User: What surface does this minibinder have to cover on the GATase cobBQ-type domain of cobyric acid synthase from Mycobacterium sp.?

Target: GLRVAAVRLPRISNSTDIEALACEPGVTVRWVTDPADVADADVVVLPGTKATVADLQWLRTAGLAEPIAAHAGAGRPLLGICGGFQMLCRHIDDAVESRAGRVDGLGLLDADIAFAAEKTLRHRTTPLQGYEIHHGQVTRCAADDWAGIGVRRDAVYGTHWHGLFDNDGF

Starting binder: RDDDDMDPDERKARIAAKIAAFKRRKRREAGDPDADVDDLALLLFILSQGVRPSDAILMLMVYPLNQ

The predicted pose of the binder on its target:
């Protein structure tokens, strides 16, 4: 089956996307914090977080950034959802939540994020169903469109949508 | 007999073959055997084969153009 490693960020904001993946036939999901556990995965997922900049710093301190980059560099799928997507981008400008200002993301997607005081809250219905709820806004993007639900560069995928893996009633 | 009674491995192989054929057809239409097939077009094709949406998203990520 397909082995999914979901990184257990300290401040996960929404685990329902990962729970939905775990319900898929032939999919095994592990929550991971150990860099060694990333190396065995077929797919790595960075979930949404209440504190993108803080959890990015945690991810680097935990030694996870290098094996995640190696996973993507080997052409194996890497998916960032919401805050996880924002971590994959090149630059994050957060003068609103963390007051960290401009920080470097993991740089695996050629896009920039700026946090807005007002959050985006939006139901999305074409061709799939989902919703967006986030303060981070894409302010520049040189990555390819991913089927209208996000952006992509090689094996690296990013989306602000939640609920993508709950579309079985569609 | 329905596809729902098919061996899971046979169903996976059948869908993969249909994806490969779809990609070949799109490349012929573009006149370029190495053309990237648009992700939205591929997603819509996979959905049209009766694949559940959650599986279709996974197939989009897991079955890259490396075939």
């Amino acid at each position: 089956g397909l082995r999914v490693a979901a990184v257990r960020l300290p401040r996960i904001s929404n685990s329902t996307d990962i729970e939905a993946l775990a319900c898929e036939p032939g999919v095994t999901v592990r929550w991971v914090t150990d860099p060694a556990d990333v190396a065995d995965a077929d797919v790595v997922v960075l979930p949404g977080t209440k504190a993108t900049v803080a959890d990015l710093q945690w991810l680097r301190t935990a030694g996870l950034a290098e094996p995640i980059a190696a996973h993507a560099g080997a052409g194996r799928p890497l998916l960032g959802i919401c805050g996880g997507f924002q971590m994959l981008c090149r630059h994050i400008d957060d003068a609103v939540e963390s007051r960290a200002g401009r920080v470097d993301g993991l740089g695996l997607l050629d896009a920039d994020i700026a946090f807005a005081a007002e959050k985006t809250l939006r139901h999305r219905t074409t061709p799939l169903q989902g919703y967006e709820i986030h303060h981070g806004q894409v302010t520049r993007c040189a990555a390819d469109d991913w089927a209208g639900i996000g952006v992509r560069r090689d094996a690296v995928y990013g989306t602000h949508w939640h609920g993508l893996f709950d579309n079985d009633g569609f | 007999r329905d596809d729902d009674d098919m061996d899971p491995d046979e169903r996976k192989a059948r869908i993969a073959a249909k994806i490969a054929a779809f990609k070949r057809r799109k490349r012929r239409e573009a006149g370029d055997p190495d053309a990237d097939v648009d992700d939205l077009a591929l997603l819509l094709f996979i959905l049209s084969q009766g694949v559940r949406p959650s599986d279709a998203i996974l197939m989009l990520m897991v079955y890259p153009l490396n075939q």

Advisor: A patch of strands, loops and a little helix, largely nonpolar with a few charged and polar side chains. The starting binder, our first working design, has no reliable placement on it. Every structure and binding change here is a computed prediction, not a measurement.

User: Are isoleucine in place of the binder's Val51 and threonine in place of its Ile57 bad news for binding?

Advisor: Neutral news: predicted binding stays just as poor. The loop side chain grows and the third helix becomes more polar, but the binder finds no definite position. The start remains the working design.

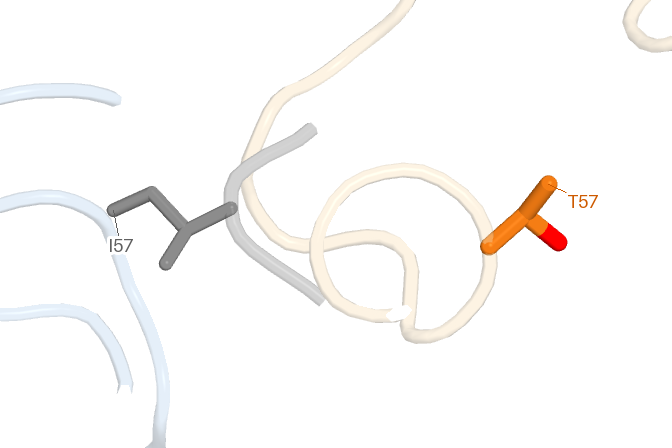
Threonine in place of Ile57, with the old binder overlaid on the new pose, the old side chain gray and the new orange; target residues, otherwise blue, are too distant to appear. Each close-up shows one of several predicted models, with close polar atoms joined by dashes; the text counts only contacts that most of the models share.

User: With isoleucine in place of Asp39 and phenylalanine in place of Leu58, would binding suffer?

Advisor: No, it is expected to hold at the same low level. The second helix loses a charge and the third gains a ring, without a convincing interface.

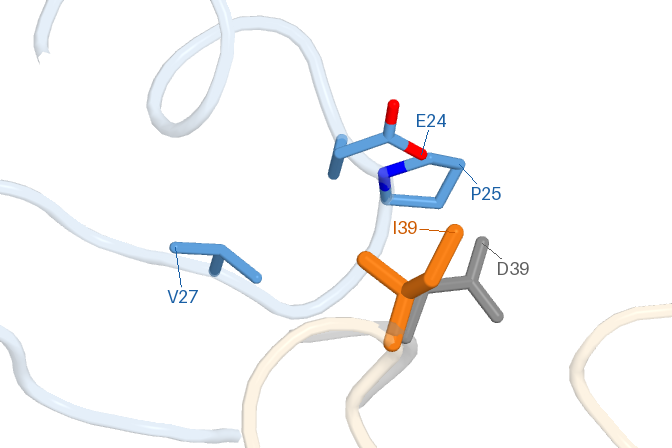
Isoleucine in place of Asp39, overlaid near target Glu24, Pro25 and Val27.

User: Might tyrosine in place of Leu43 and methionine in place of Leu58 make a weaker binder?

Advisor: Not weaker, just equally poor in the prediction. Two helical leucines become an aromatic and a flexible side chain, and the placement stays uncertain.

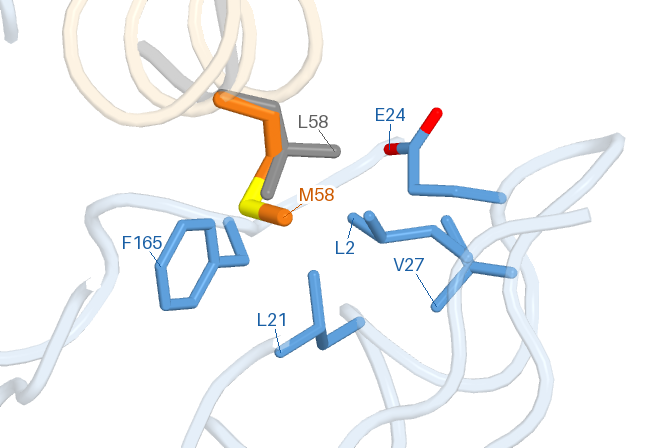
Methionine in place of Leu58, with target Leu2, Leu21 and Val27.

User: Do glycine in place of Leu43 and asparagine in place of Arg52 bring stronger binding?

Advisor: No, modelled binding matches the start. Glycine tends to loosen helices and asparagine removes a loop charge, but there are no trustworthy contacts to interpret.

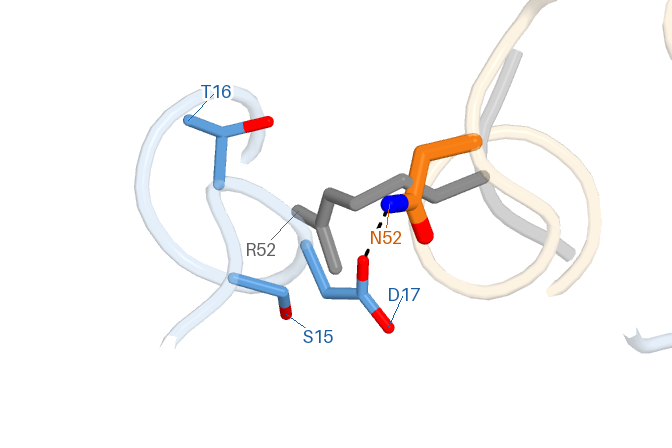
Asparagine in place of Arg52, overlaid near target Ser15, Thr16 and Asp17.

User: Assume tyrosine in place of Leu43 and threonine in place of Pro53. Is binding predicted to drop?

Advisor: No, it is predicted to stay level. Replacing the rigid proline that opens the third helix, alongside the tyrosine, leaves the binder unsettled.

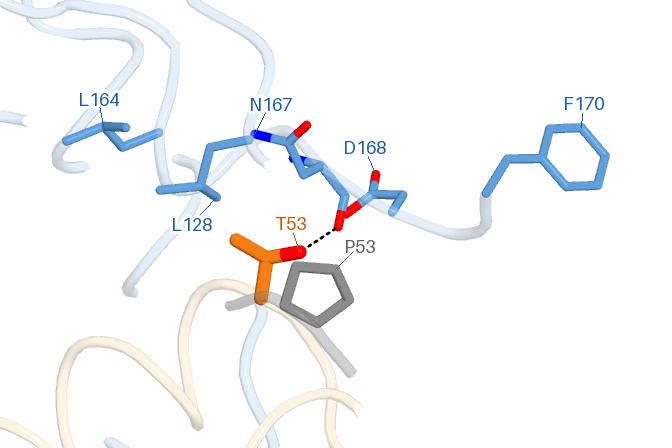
Threonine in place of Pro53, with target Leu128, Leu164 and Asn167.

User: Gain, loss or no change from phenylalanine in place of Ser54, tyrosine in place of Met61 and tryptophan in place of Val62?

Advisor: No predicted change. These aromatics give the third helix much more surface to bury, yet no clear fit emerges.

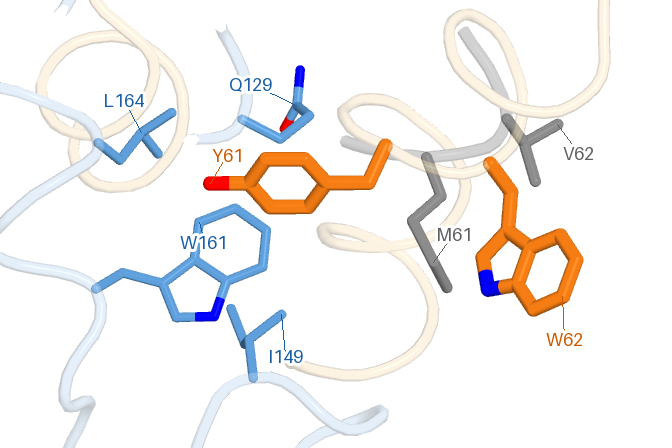
Tyrosine in place of Met61 and tryptophan in place of Val62, overlaid near target Ile149, Trp161 and Leu164.

User: Are serine in place of Arg52 and isoleucine in place of Met61 bad news?

Advisor: Neither bad nor good: computed binding is as weak as before. With a short, neutral loop residue and a branched one in the third helix, the binder's position is still unresolved.

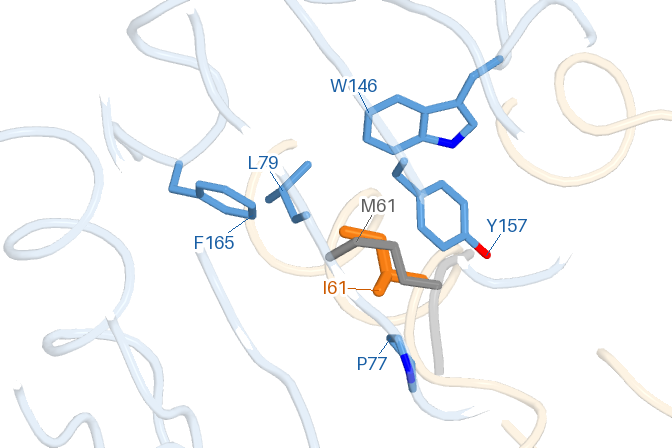
Isoleucine in place of Met61, with target Pro77, Leu79, Trp146 and Tyr157.

User: Would binding suffer with threonine in place of Pro53, asparagine in place of Asp55 and isoleucine in place of Met61?

Advisor: No, it is predicted to hold steady. The third helix sheds a proline and a negative charge without gaining a dependable footing.

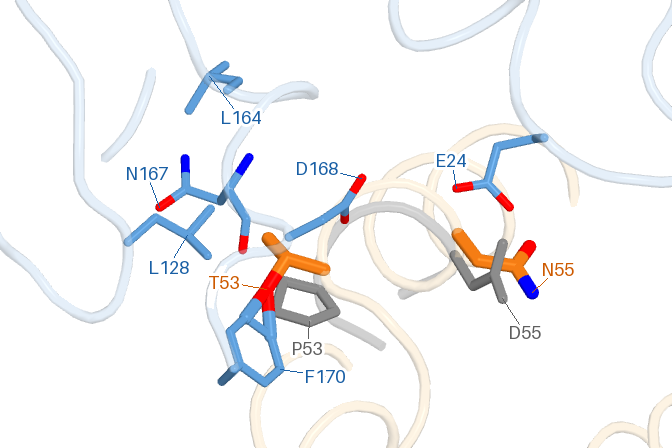
Threonine in place of Pro53 and asparagine in place of Asp55, with target Glu24, Leu128 and Asn167.

User: I wonder whether phenylalanine in place of both Leu40 and Pro53 weakens the binder.

Advisor: It comes out equivalent in the prediction. Adding a nonpolar ring to both the second and third helices does not anchor it.

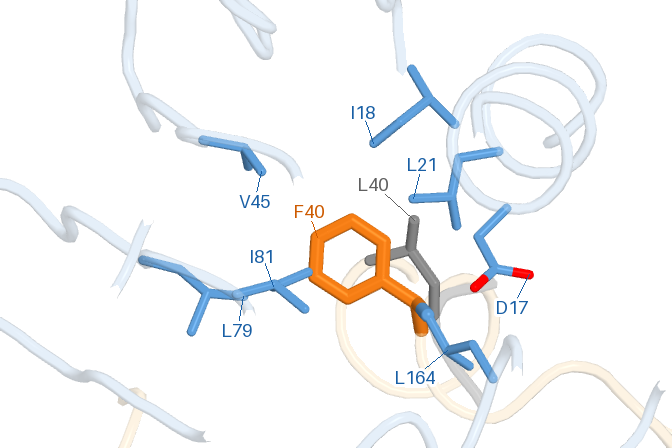
Phenylalanine in place of Leu40, overlaid near target Ile18, Leu21 and Leu79.

User: Do isoleucine in place of Asp39 and methionine in place of Leu43 strengthen binding?

Advisor: No, expected binding matches the start. The second helix is greasier, but where it would sit remains unclear.

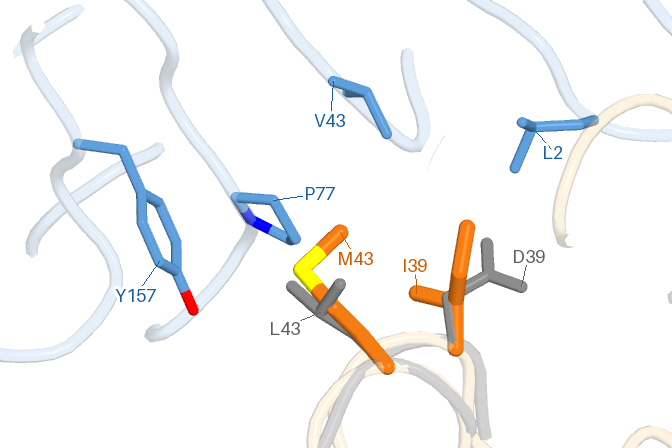
Isoleucine in place of Asp39 and methionine in place of Leu43, overlaid near target Leu2, Val43, Pro77 and Tyr157.

User: Suppose glutamate in place of Ala56, threonine in place of Ile57 and methionine in place of Val62. Does binding drop?

Advisor: No, it is predicted to stay equally poor. This more polar third helix yields no credible interface either, so the working design is still the start.

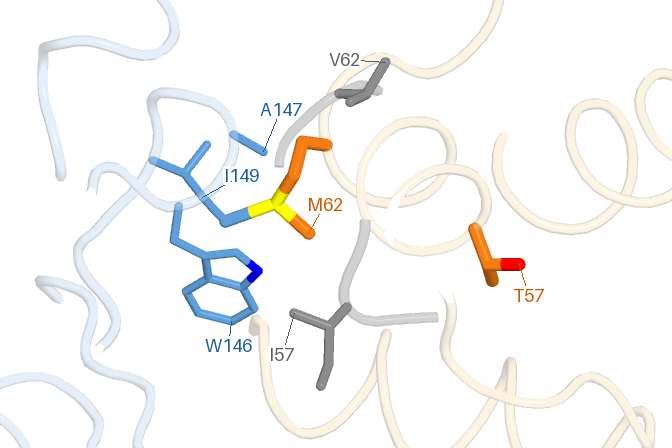
Methionine in place of Val62 and threonine in place of Ile57, overlaid near target Trp146, Ala147 and Ile149.

User: Gain, loss or no change from glutamate in place of Asp39 and tyrosine in place of Asp55?

Advisor: A large predicted gain, and the binder now has a defined position. Its Glu39, in the second helix, rests against target Ala147 and forms a salt bridge with target Arg152. Its Tyr55, in the third helix, lies against target Glu24.

An aspartate there might repel Glu24, whereas tyrosine offers a neutral ring for packing. The mutations arrive together, though, so neither takes sole credit. Both enter the working design.

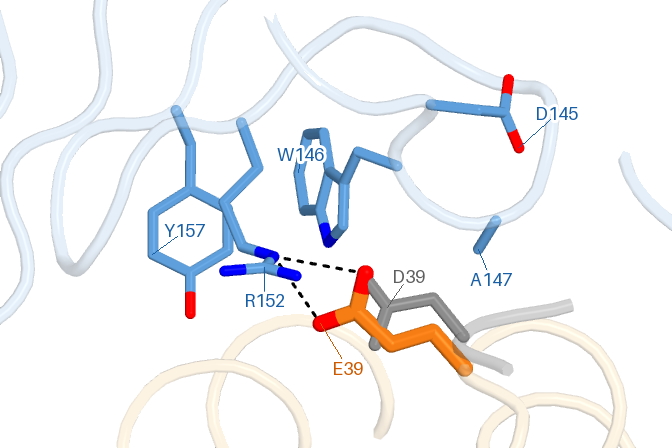
Glutamate in place of Asp39, with target Trp146, Ala147 and Arg152.

User: Are aspartate in place of Glu39 and threonine in place of Ile57 bad news?

Advisor: Yes, predicted binding suffers. Binder Asp39 keeps the salt bridge to target Arg152. Binder Ile57, however, nestles among target Leu128, Trp146, Leu164 and Phe165, and threonine reaches only Phe165. A smaller, polar side chain probably suits this oily cluster poorly. Binder Arg52 also loses its salt bridge to target Glu24. Neither mutation is kept.

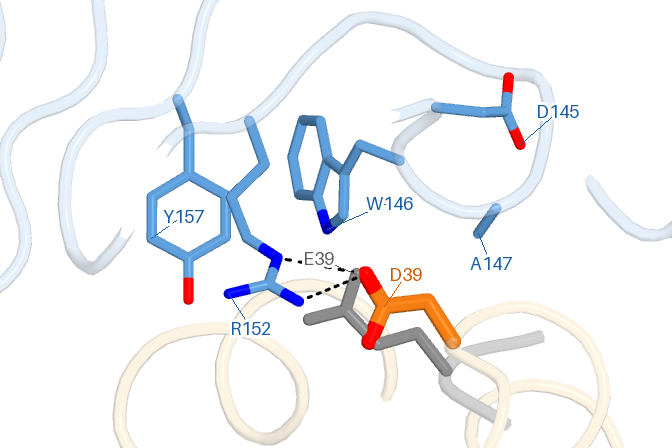
Aspartate in place of Glu39, with target Trp146, Ala147 and Arg152.

User: Would binding suffer with aspartate in place of Glu39 and alanine in place of Ser54?

Advisor: No, it is predicted to improve greatly. In the third helix, binder Ser54 hydrogen-bonds to target Glu24 and touches target Phe165. Alanine gives up that bond and fits against both. Nearby, binder Tyr55 gains contact with target Leu2, and binder Leu58 with target Val4.

Alanine favors helices and has no hydroxyl to bury, so it may seat this helix better, although this variant doesn't isolate it. Binder Asp39 again pairs with target Arg152. Both mutations carry forward.

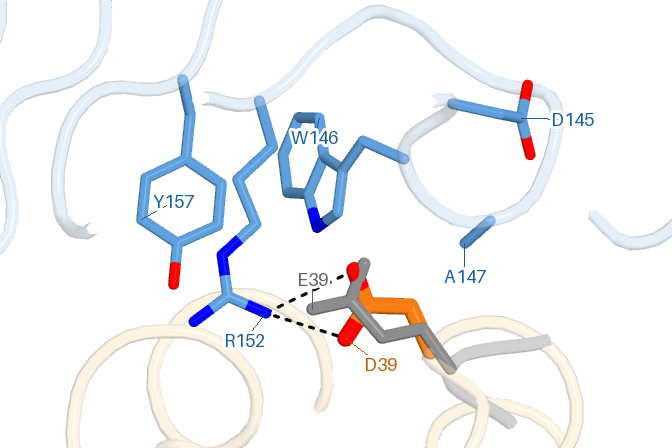
Aspartate in place of Glu39, with target Asp145, Trp146, Ala147 and Arg152.

User: Might proline in place of Asp4 and glutamate in place of Asp39 make a weaker binder?

Advisor: Not weaker, about equivalent as modelled. In the binder's opening loop, proline keeps the contact with target Pro25 and removes a negative charge close to target Glu24. Either acid at binder position 39 reaches target Arg152. Binder Leu43 and Leu47 slip off target Leu128, which might offset any relief of repulsion. The working design stands.

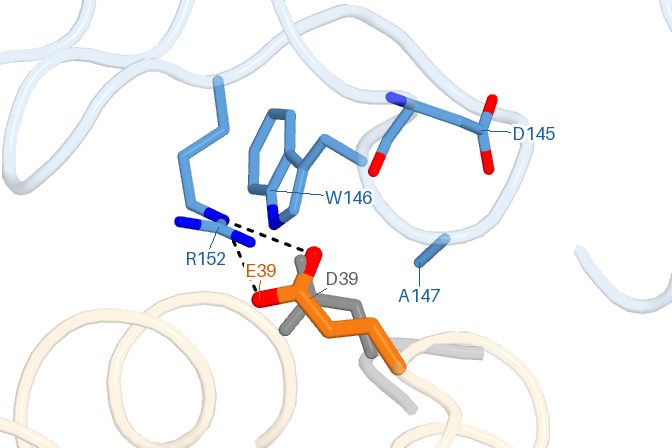
Glutamate in place of Asp39, with target Trp146, Ala147 and Arg152.

User: Do proline in place of Asp4, glutamate in place of Asp39 and glycine in place of Leu65 bring stronger binding?

Advisor: Yes, stronger binding is predicted. Only the glycine separates this from the previous variant, so it makes the difference in this setting. Leu65, in the binder's tail, merely grazes target Arg152, and glycine makes no lasting contact. Its neighbors do: Pro64 now leans on that arginine and Asn66 hydrogen-bonds to it. Glycine's flexibility plausibly lets the tail turn toward the target. All three mutations join the working design.

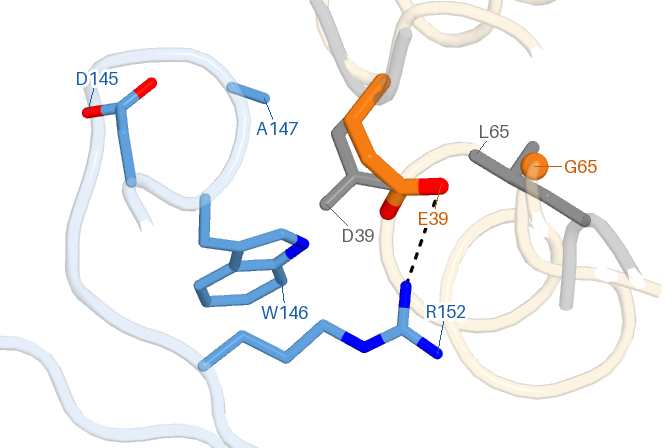
Glutamate in place of Asp39 and glycine in place of Leu65, with target Ala147 and Arg152.

User: Assume serine in place of Ala54 and threonine in place of Ile57. Is binding predicted to drop?

Advisor: Yes, predicted to drop sharply. Serine recovers its hydrogen bond to target Glu24, while threonine holds target Trp146 and Phe165 but loses Leu128 and Leu164. Binder Leu58 also parts from target Val4. Two hydroxyls on this nonpolar face probably cost more than the hydrogen bond repays, consistent with the earlier variants at these positions. Both are discarded.

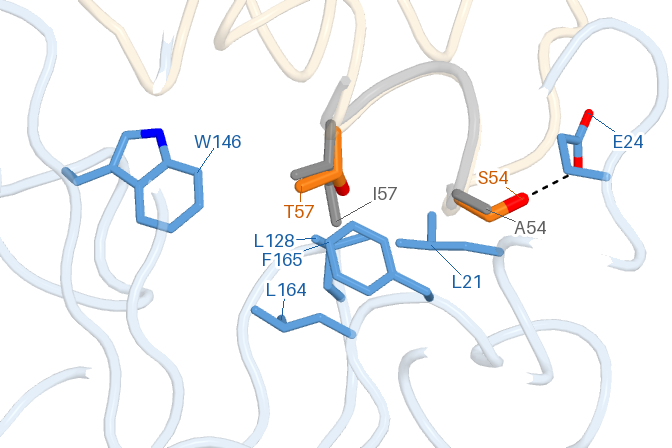
Threonine in place of Ile57 and serine in place of Ala54, with target Glu24, Leu128, Trp146 and Phe165.

User: Gain, loss or no change from valine in place of Leu40 and serine in place of Leu58?

Advisor: A large predicted loss. Binder Leu58 fills a hydrophobic patch of target Leu2, Val4, Leu21, Val27 and Val43, where serine only brushes Leu2 and Leu21. In the second helix, the shorter valine keeps target Ala147 but loses Pro127. Vacating the patch seems the larger cost, though the effects aren't separated. The working design is unchanged.

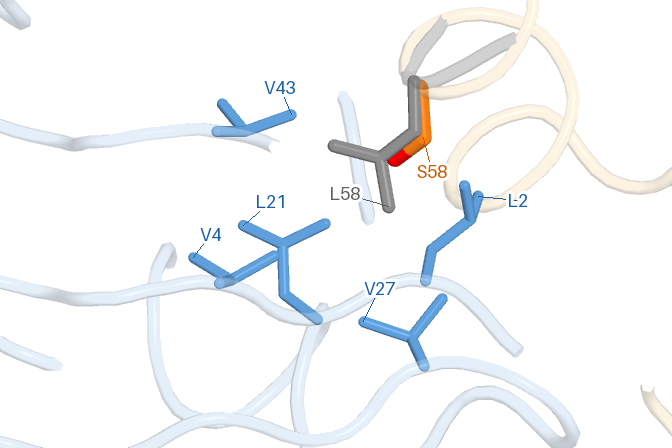
Serine in place of Leu58, with target Leu2, Val4, Leu21, Val27 and Val43.

User: Are tryptophan in place of Ile57 and phenylalanine in place of Asn66 bad news?

Advisor: Yes, computed binding falls. Tryptophan keeps isoleucine's partners, adds target Ala147 and Ile149, and hydrogen-bonds to the backbone of target Leu164. Phenylalanine, however, forfeits the tail's hydrogen bond to target Arg152 and finds no stable partner. Binder Pro8, Asp9 and Leu44 also lose target Gly1's neighborhood or other loop contacts: Gly26, Gly1 and Pro127, respectively.

The bulky ring may shift the binder, or the lost tail bond may dominate; the contacts can't say which. Neither mutation is kept.

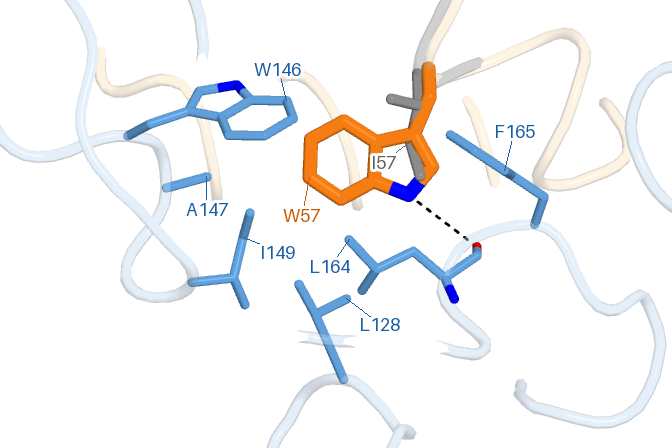
Tryptophan in place of Ile57, with target Leu128, Trp146, Ile149, Leu164 and Phe165.

User: Which design comes out best, and what does this target want?

Advisor: The best has proline in place of Asp4, glutamate in place of Asp39, alanine in place of Ser54, tyrosine in place of Asp55 and glycine in place of Leu65. Its modelled interface is confident, and its predicted binding far exceeds the start's.

Best design: RDDPDMDPDERKARIAAKIAAFKRRKRREAGDPDADVDELALLLFILSQGVRPAYAILMLMVYPGNQ

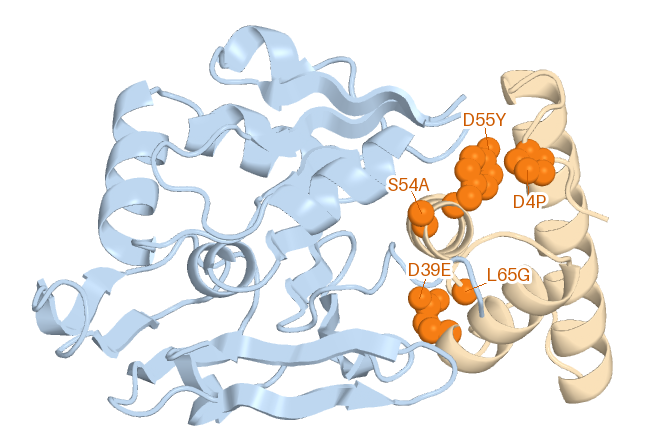
The whole complex, with the target pale blue, the binder pale orange and side chains that differ from the start as orange spheres.

The predictions favor a nonpolar face on the binder's third helix. That means a small Ala54 against target Glu24 and Phe165, an aromatic Tyr55 beside target Leu2, Glu24 and Val27, and aliphatic Ile57 and Leu58 in their hydrophobic patches. Binder Met61 extends this face toward target Trp146 and Tyr157, while the second helix's leucines cover target Pro127 and Leu128.

Around that core, they favor polar partners: either acid at binder position 39 for target Arg152, binder Arg11 and Arg52 for target Glu24, and a flexible Gly65 that appears to bring binder Asn66 to target Arg152.

Judging from combined mutations, they disfavor small polar side chains at binder positions 54, 57 and 58, an acid at 55, and extra bulk at 57 paired with loss of the tail's hydrogen bond.